The binder covered a largely helical patch of a Bacillaceae transposase/invertase (TIGR01784 family). Hydrophobic side chains formed the middle of this surface, with lysines and an arginine along one part of its rim and glutamates along another.

Target sequence: MMEKIDNLPEGEKEVVLQLPNSYFEKGKQKGIEEGMERGIEKGKQEGIKKRNQEVALKLIAKGIPISEIAEITELSQEEIKKLAVD

Starting minibinder, 67 residues: SSSEAKKLAALRKEFKNLIEAAADDDDDDDDDDDKILILGDILLPIVEGTDNPKVLAKAIKILKKSS

Structure prediction before any mutation:
Amino acid sequence: MMEKIDNLPEGEKEVVLQLPNSYFEKGKQKGIEEGMERGIEKGKQEGIKKRNQEVALKLIAKGIPISEIAEITELSQEEIKKLAVD
Amino acid sequence: SSSEAKKLAALRKEFKNLIEAAADDDDDDDDDDDKILILGDILLPIVEGTDNPKVLAKAIKILKKSS
């Protein structure tokens, strides 16, 4: 016997596949989909932030005031000052 | 939100019109057109990706100041 809990009679393998897929699978699938969407969104936001930092560096080099760079890139003025020093 | 989307589209169009106008006039001796093209290229990724109309308005203002 495998180490998994046996919640169903042994001869009912097809019923197990159908029942978990129709009830349990719906809850599990929703959780997986929401987790993937959040991970993709977080990755997009991190990518957008890195792009904004690169734009900020270029704007600094062009002499744009840090307060205006912060408004455009949505970075804090402190973050922009750190980019300028590094 | 439908009103916001129209405002974003109008501001993006204004930004691109400024870039296109500078590109049409860059045959002259005016270095200010080169600054607009350079800044526009720098700002374009933000202009196309933002949902914030204040960001778009600032980008336009920076281009107008460089001309």
């Amino acid at each position: 016997m495998m180490e998994k809990i046996d919640n169903l009679p042994e001869g009912e393998k097809e019923v197990v596949l159908q029942l978990p897929n129709s009830y349990f699978e719906k809850g599990k699938q929703k959780g997986i989909e929401e987790g993937m969407e959040r991970g993709i969104e977080k990755g997009k936001q991190e990518g957008i932030k890195k792009r904004n930092q690169e734009v900020a560096l270029k704007l600094i080099a062009k002499g744009i005031p840090i307060s205006e760079i912060a408004e455009i890139t949505e970075l804090s003025q402190e973050e922009i000052k750190k980019l300028a020093v590094d | 939100s439908s009103s916001e989307a129209k405002k974003l589209a109008a501001l993006r169009k204004e930004f691109k019109n400024l870039i296109e106008a500078a590109a049409d006039d860059d045959d002259d001796d005016d270095d200010d057109d080169d600054k607009i093209l350079i800044l526009g290229d720098i700002l374009l990724p933000i202009v196309e990706g933002t949902d914030n109309p204040k960001v778009l308005a600032k980008a336009i203002k920076i281009l107008k100041k460089s001309s």

The binder's second helix lay against target Arg51, Val55, Lys58, Leu59 and Lys62. Its third helix and the preceding loop faced target Ile64, Glu68, Glu71 and Glu74, and both helices met target Ile72. Every structure and binding outcome described here was predicted by computer rather than measured. Each design was made by swapping binder residues in the current lead, initially the starting sequence.

## Design 1: I38A+A59L+I62A+K65I

Binder Ile38 had rested on target Lys62, and Ala59 had grazed target Ile72. Binder Ile62 had covered target Ile64 and Ile72, while Lys65 paired with target Glu68. The result was a large predicted loss. No reliable binding arrangement emerged, perhaps because two hydrophobic contacts were trimmed and a salt bridge removed at once.

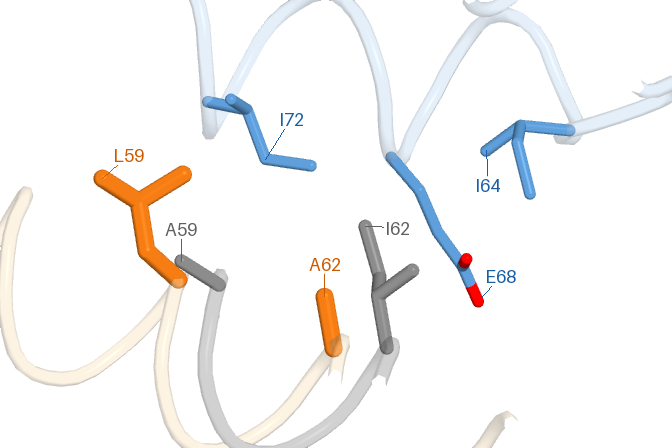
I62A and A59L near target Ile64, Glu68 and Ile72, with old side chains gray, new ones orange and target residues blue. Each close-up shows one of several predicted models, with close polar atoms joined by dashes; the text counts only contacts that most of the models share.

## Design 2: L43M

Leu43, in the binder's second helix, had touched target Leu59 and Ile72. Methionine brought a predicted gain, and this design became the current lead. Met43 contacted only target Leu59, and binder Lys58 lost its salt bridge to target Glu71. The flexible, unbranched methionine may have fitted more comfortably, but the contacts alone did not explain the gain.

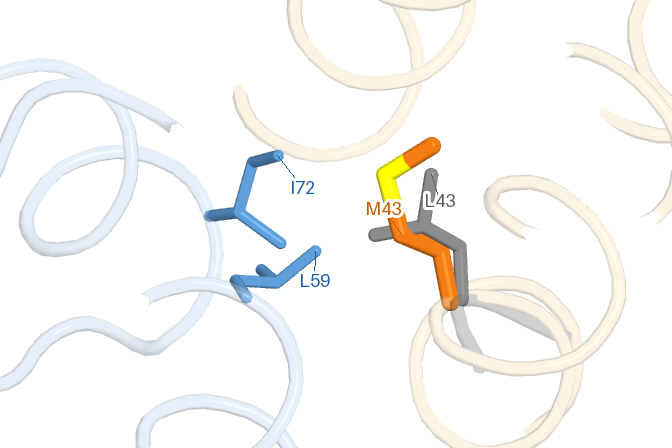
L43M beside target Leu59 and Ile72.

## Design 3: I42V+I46N+K58E+K65R

Binder Ile42 had lain against target Lys58, Leu59 and Lys62, and binder Ile46 against target Asn52, Val55, Ile72 and Thr73. Binder Lys58 and Lys65 had both paired with target Glu68. Together the swaps were predicted to be very harmful, and the binder could not be placed with confidence. A polar asparagine on hydrophobic surface and a glutamate facing the acidic rim were both plausible causes.

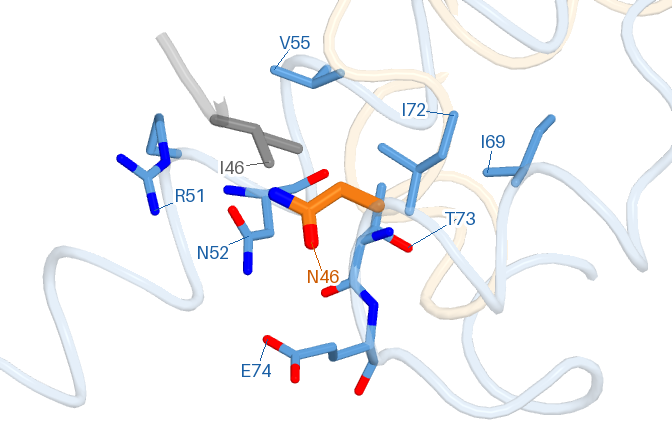
I46N, laid onto the earlier design's pose, near target Val55, Ile72 and Thr73.

## Design 4: I46V+N52D+V55R+A59G

Binder Ile46 had sat on the hydrophobic middle, and the binder's loop residue Asn52 had hydrogen-bonded to target Glu74. Binder Val55 had touched target Ile72 and Glu74, with binder Ala59 just reaching the former. A large predicted loss followed. Val46 kept only target Val55 and Ile72, Asp52 had no stable partner, and Gly59 stayed marginal. Arg55 formed a salt bridge with target Glu74, which apparently could not offset the reduced packing and missing hydrogen bond.

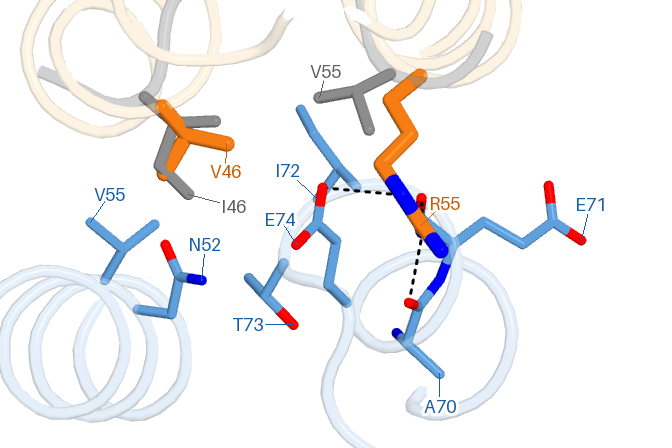
I46V and V55R near target Val55, Ile72 and Glu74.

## Design 5: K58T

Lys58, in the binder's third helix, had lain along target Glu68, Glu71 and Ile72, forming a salt bridge with Glu68. Threonine was predicted to be harmless, though it was not kept. It hydrogen-bonded to target Glu71, while binder Lys61 took over the pairing with target Glu68. A neighbor thus seemed able to cover for the lost charge.

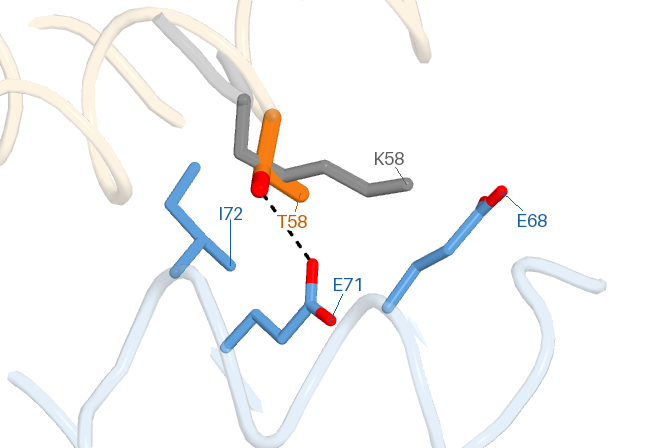
K58T facing target Glu68, Glu71 and Ile72.

## Design 6: A59M

Binder Ala59 had made only glancing contact with target Ile72. Enlarging it gave a predicted loss. Met59 did pack against that isoleucine, but binder Ile46 lost touch with target Ile72 and Asn52. The new contact probably came at the expense of a more useful one.

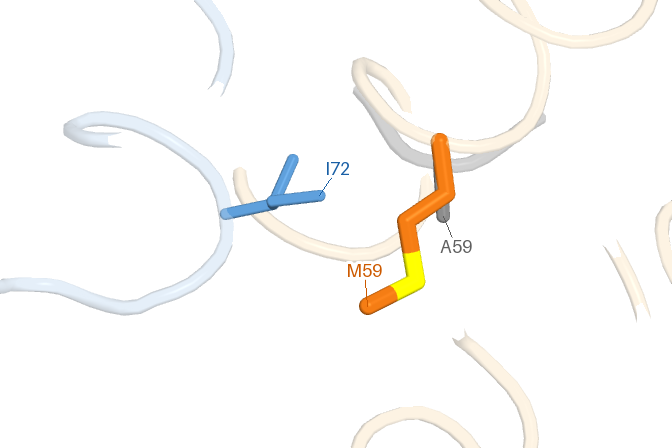
A59M next to target Ile72.

## Design 7: V55W

Binder Val55, early in the third helix, had rested on target Ile72 and Glu74. Tryptophan was predicted to be very harmful. It kept both contacts and added a hydrogen bond to the backbone of target Ile72, yet binder Ile42, Met43 and Ile46 each lost a contact. The bulky ring may have shifted how the second helix sat on the target.

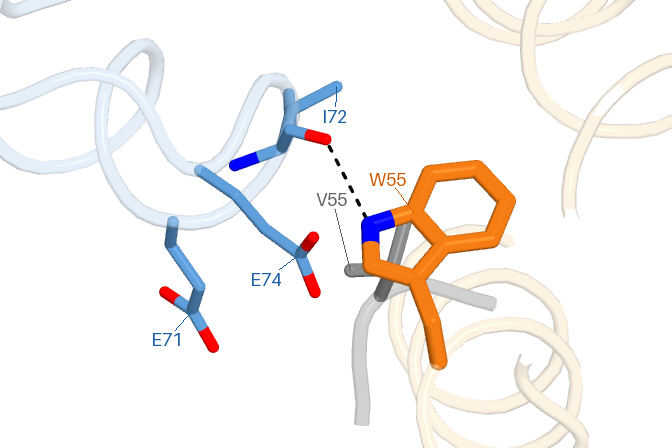
V55W beside target Glu71, Ile72 and Glu74.

## Design 8: I42M+I46V+N52Q+I62V

The binder's Ile42, Ile46 and Ile62 had spanned the hydrophobic middle, and its Asn52 had bonded to target Glu74. These chemically conservative swaps produced a large predicted loss, with no dependable model of the complex. Several small changes of shape may have added up to a poor fit, though none could be singled out.

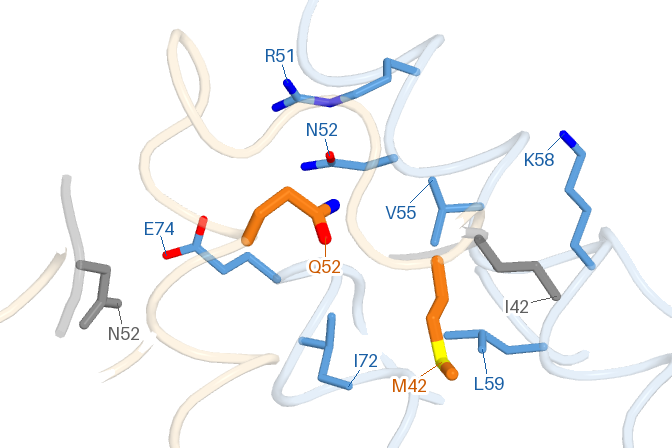
I42M and N52Q, laid onto the earlier design's pose, with target Lys58, Leu59 and Glu74.

## Design 9: G49T+K65R

Binder Gly49, in the second helix, had scarcely reached target Arg51, and binder Lys65 had paired with target Glu68. The combination was predicted to be helpful, and both swaps joined Met43 in the current lead. Thr49 hydrogen-bonded to target Arg51, which no longer rested on binder Pro45. Arg65 preserved its position's salt bridge, and binder Lys58 regained one with target Glu71. The added polar contacts were a likely reason, but the credit could not be divided between the swaps.

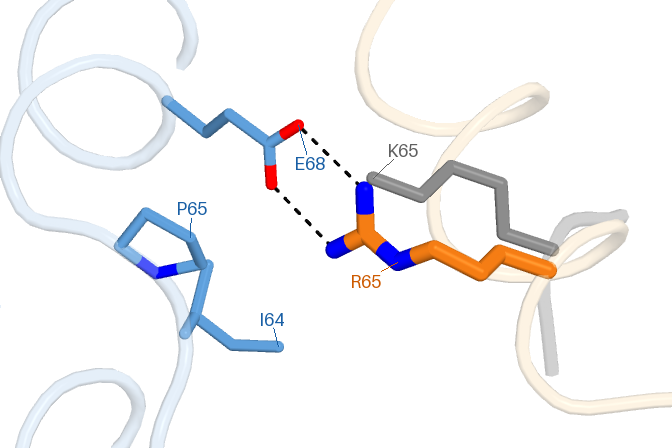
K65R near target Ile64, Pro65 and Glu68.

## Design 10: S3A+I62V

Ser3, in the binder's first helix, had no lasting target contact, whereas binder Ile62 had covered target Ile64 and Ile72. Predicted binding was essentially unchanged, and the current lead stayed. Ala3 remained off the interface, and Val62 only brushed target Ile64, Glu68 and Ile72. Position 62 apparently tolerated a slightly smaller hydrophobic residue when the other interface residues were intact.

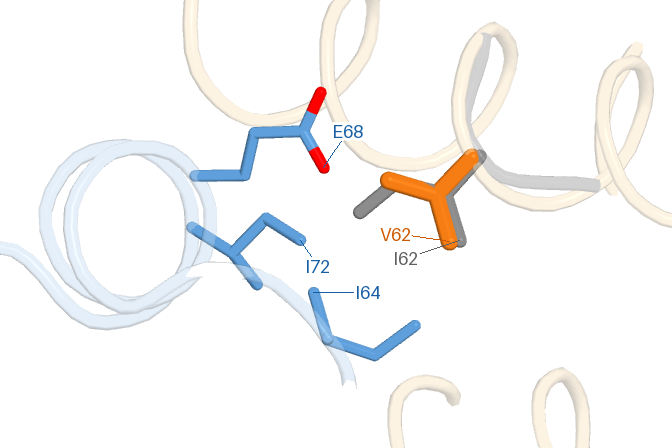
I62V opposite target Ile64, Glu68 and Ile72.

## Design 11: E4L

Glu4 had sat in the binder's first helix, away from the target. Leucine there was predicted to be harmless and was not carried forward. It made no stable contact either, which probably explained why losing a charge mattered so little.

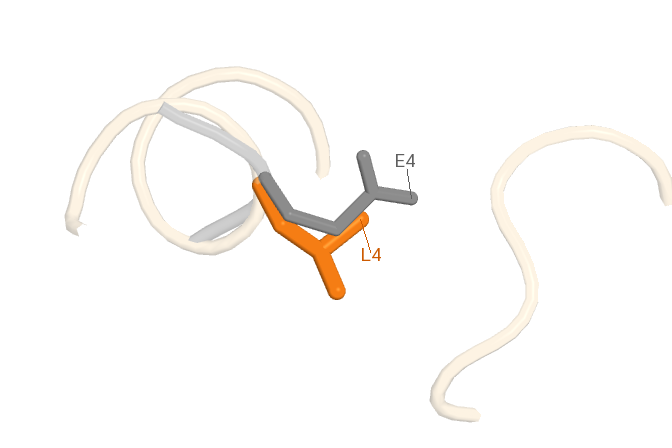
E4L, with no target residue close enough to be drawn.

## Design 12: I42V+I46Y+I62W+R65F

Binder Ile42 had touched target Leu59 and nearby lysines, binder Ile46 and Ile62 had shared target Ile72, and binder Arg65 had paired with target Glu68. The predicted loss was large, and no trustworthy pose remained. Three aromatic rings may have crowded the interface, and phenylalanine could not replace a salt bridge.

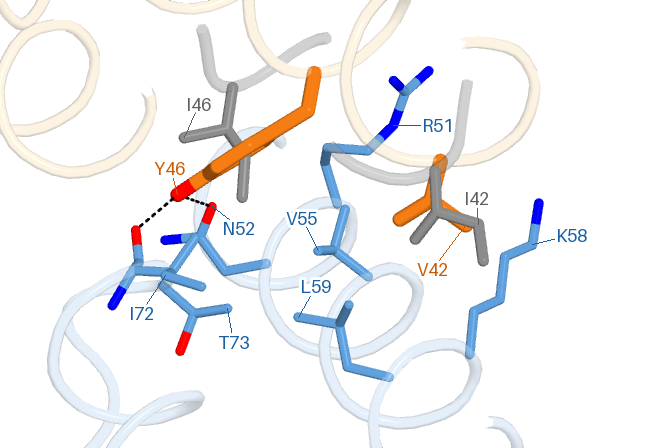
I46Y and I42V near target Val55, Lys58, Leu59 and Ile72.

## Design 13: L44A

Although it belonged to the binder's second helix, Leu44 had made no persistent contact with the target. Alanine brought neither a predicted gain nor a loss, so the current lead stood. Ala44 also lacked a target partner, suggesting that this position lay off the helix's binding face.

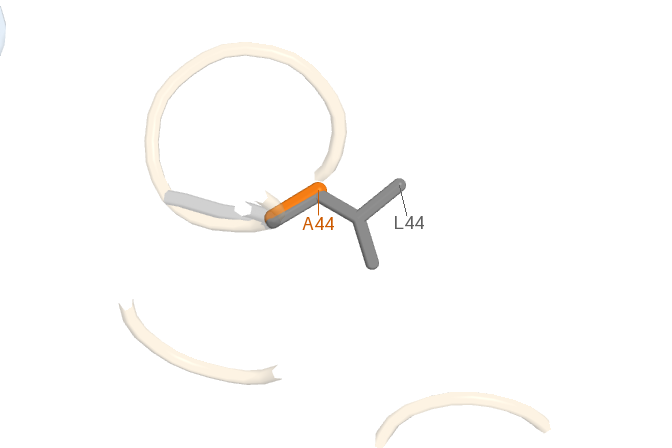
L44A, with no target residue near enough to show.

## Design 14: V55K

Binder Val55 had contacted target Ile72 and Glu74. The swap to lysine was predicted to be harmful. Lys55 retained both contacts and formed a salt bridge with target Glu74, but binder Asn52 lost its hydrogen bond to that glutamate. The long side chain may have competed with the loop for the same partner.

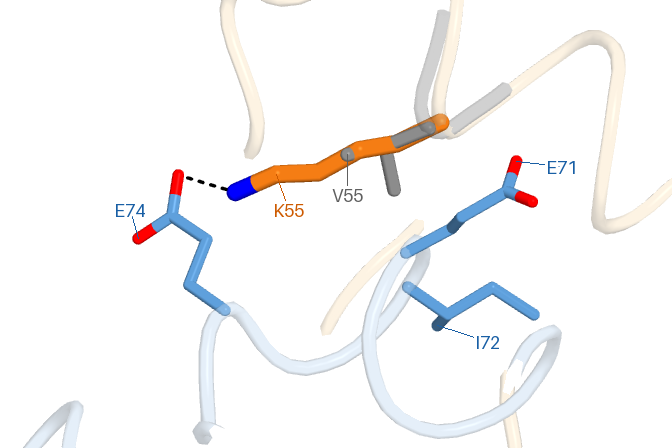
V55K beside target Glu71, Ile72 and Glu74.

## Design 15: I42W

Binder Ile42 had nestled against target Lys58, Leu59 and Lys62. Tryptophan led to a predicted loss. It reached both lysines but not the leucine, and binder Ile38 came away from target Lys62. The ring was probably too broad to settle where isoleucine had fitted.

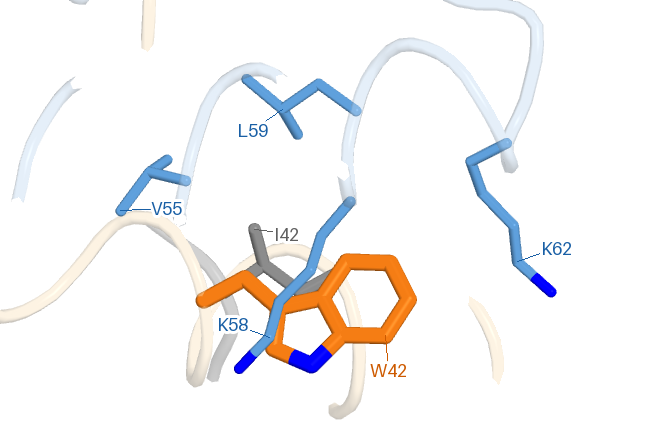
I42W among target Val55, Lys58, Leu59 and Lys62.

## Design 16: I46Y+I62W

Binder Ile46 had lain on target Val55, Ile72 and Thr73, and binder Ile62 on target Ile64 and Ile72. The pair was predicted to be very harmful, leaving the binder's placement uncertain. These two swaps from design 12 therefore sufficed for a large predicted loss, probably by overfilling the space around target Ile72.

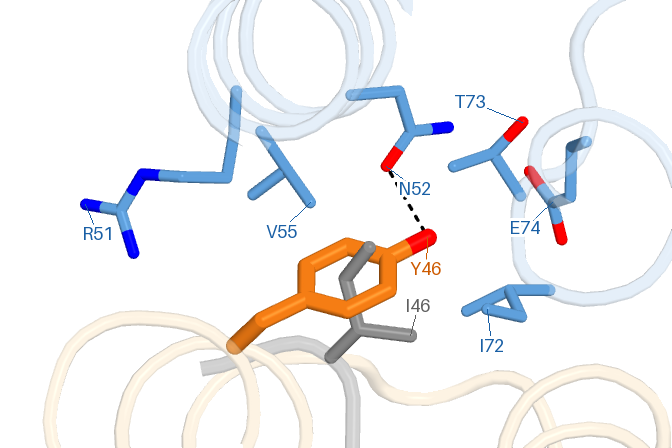
I46Y near target Val55, Ile72 and Thr73.

## Design 17: K58Y

Binder Lys58 had touched target Ile72 and formed salt bridges with target Glu68 and Glu71. With tyrosine came a predicted loss. The ring touched all three residues but lost both bridges. Unlike threonine in design 5, it gained no hydrogen bond or help from a neighbor, which may have accounted for the difference.

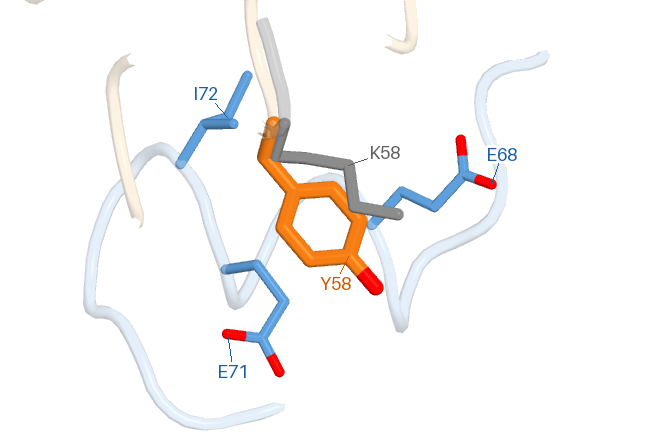
K58Y facing target Glu68, Glu71 and Ile72.

## Design 18: I36V+V55S+K58T+K61R

Binder Ile36 and Lys61 had lacked stable target contacts. Binder Val55 had rested on target Ile72 and Glu74, and binder Lys58 had bridged target Glu68 and Glu71. The set yielded a predicted gain and became the current lead.

Ser55 hydrogen-bonded to the backbone of target Glu71 and Ile72, and Thr58 to target Glu71. Arg61 formed salt bridges with target Glu68 and Glu71, and binder Lys54 also paired with the latter. Val36 stayed off the interface, and binder Ile38 lost contact with target Lys62. Short polar residues plausibly fitted close to the target while longer basic ones reached its glutamates. K58T alone had been neutral in an earlier lead, and no single swap could be credited.

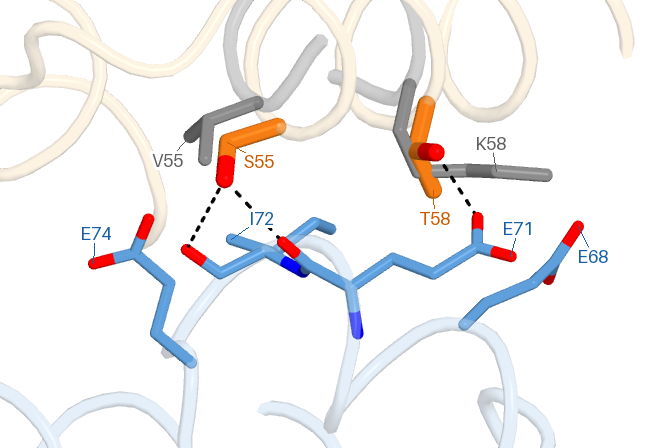
K58T and V55S with target Glu68, Glu71, Ile72 and Glu74.

## What the target favored

Design 18 was the best overall, a large predicted gain over the start, and carried I36V+L43M+G49T+V55S+K58T+K61R+K65R.

Final sequence: SSSEAKKLAALRKEFKNLIEAAADDDDDDDDDDDKVLILGDIMLPIVETTDNPKSLATAIRILKRSS

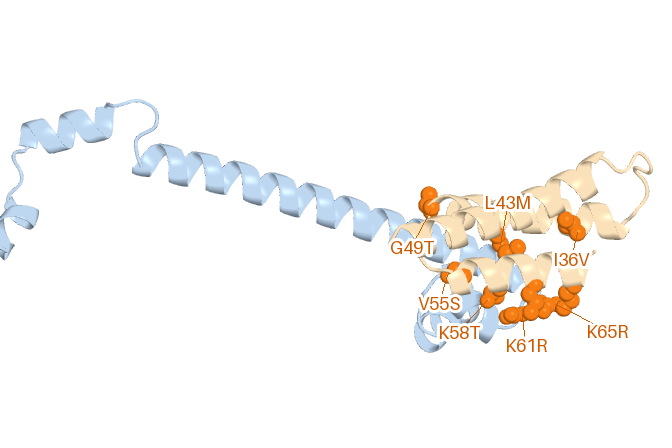
The final complex, with the target pale blue, the binder pale orange and side chains that differ from the start as orange spheres.

Over the hydrophobic middle, the predictions favored medium-sized, nonaromatic side chains. Binder Ile42 and Met43 met target Leu59, binder Ile46 covered target Val55 and Ile72, and binder Leu39 and Ile62 met target Ile64. Valine was tolerated at binder position 62. Every design that replaced Ile46 suffered a large predicted loss, although that residue was never changed alone. At the basic rim, target Arg51 ended up hydrogen-bonded to the backbone of binder Pro45 rather than to Thr49, leaving the threonine's role uncertain.

Along the acidic rim, the predictions favored small hydrogen-bonding residues at binder positions 52, 55 and 58, supported by lysine or arginine at 54, 61 and 65. They disfavored aromatic rings at 42 and 58 or at 46 and 62 together, long or bulky side chains at 55 and 59, and removing salt bridges to the glutamates without a replacement. A new contact tended to bring no predicted benefit when it came with the loss of central packing or of the loop's hydrogen bond to target Glu74.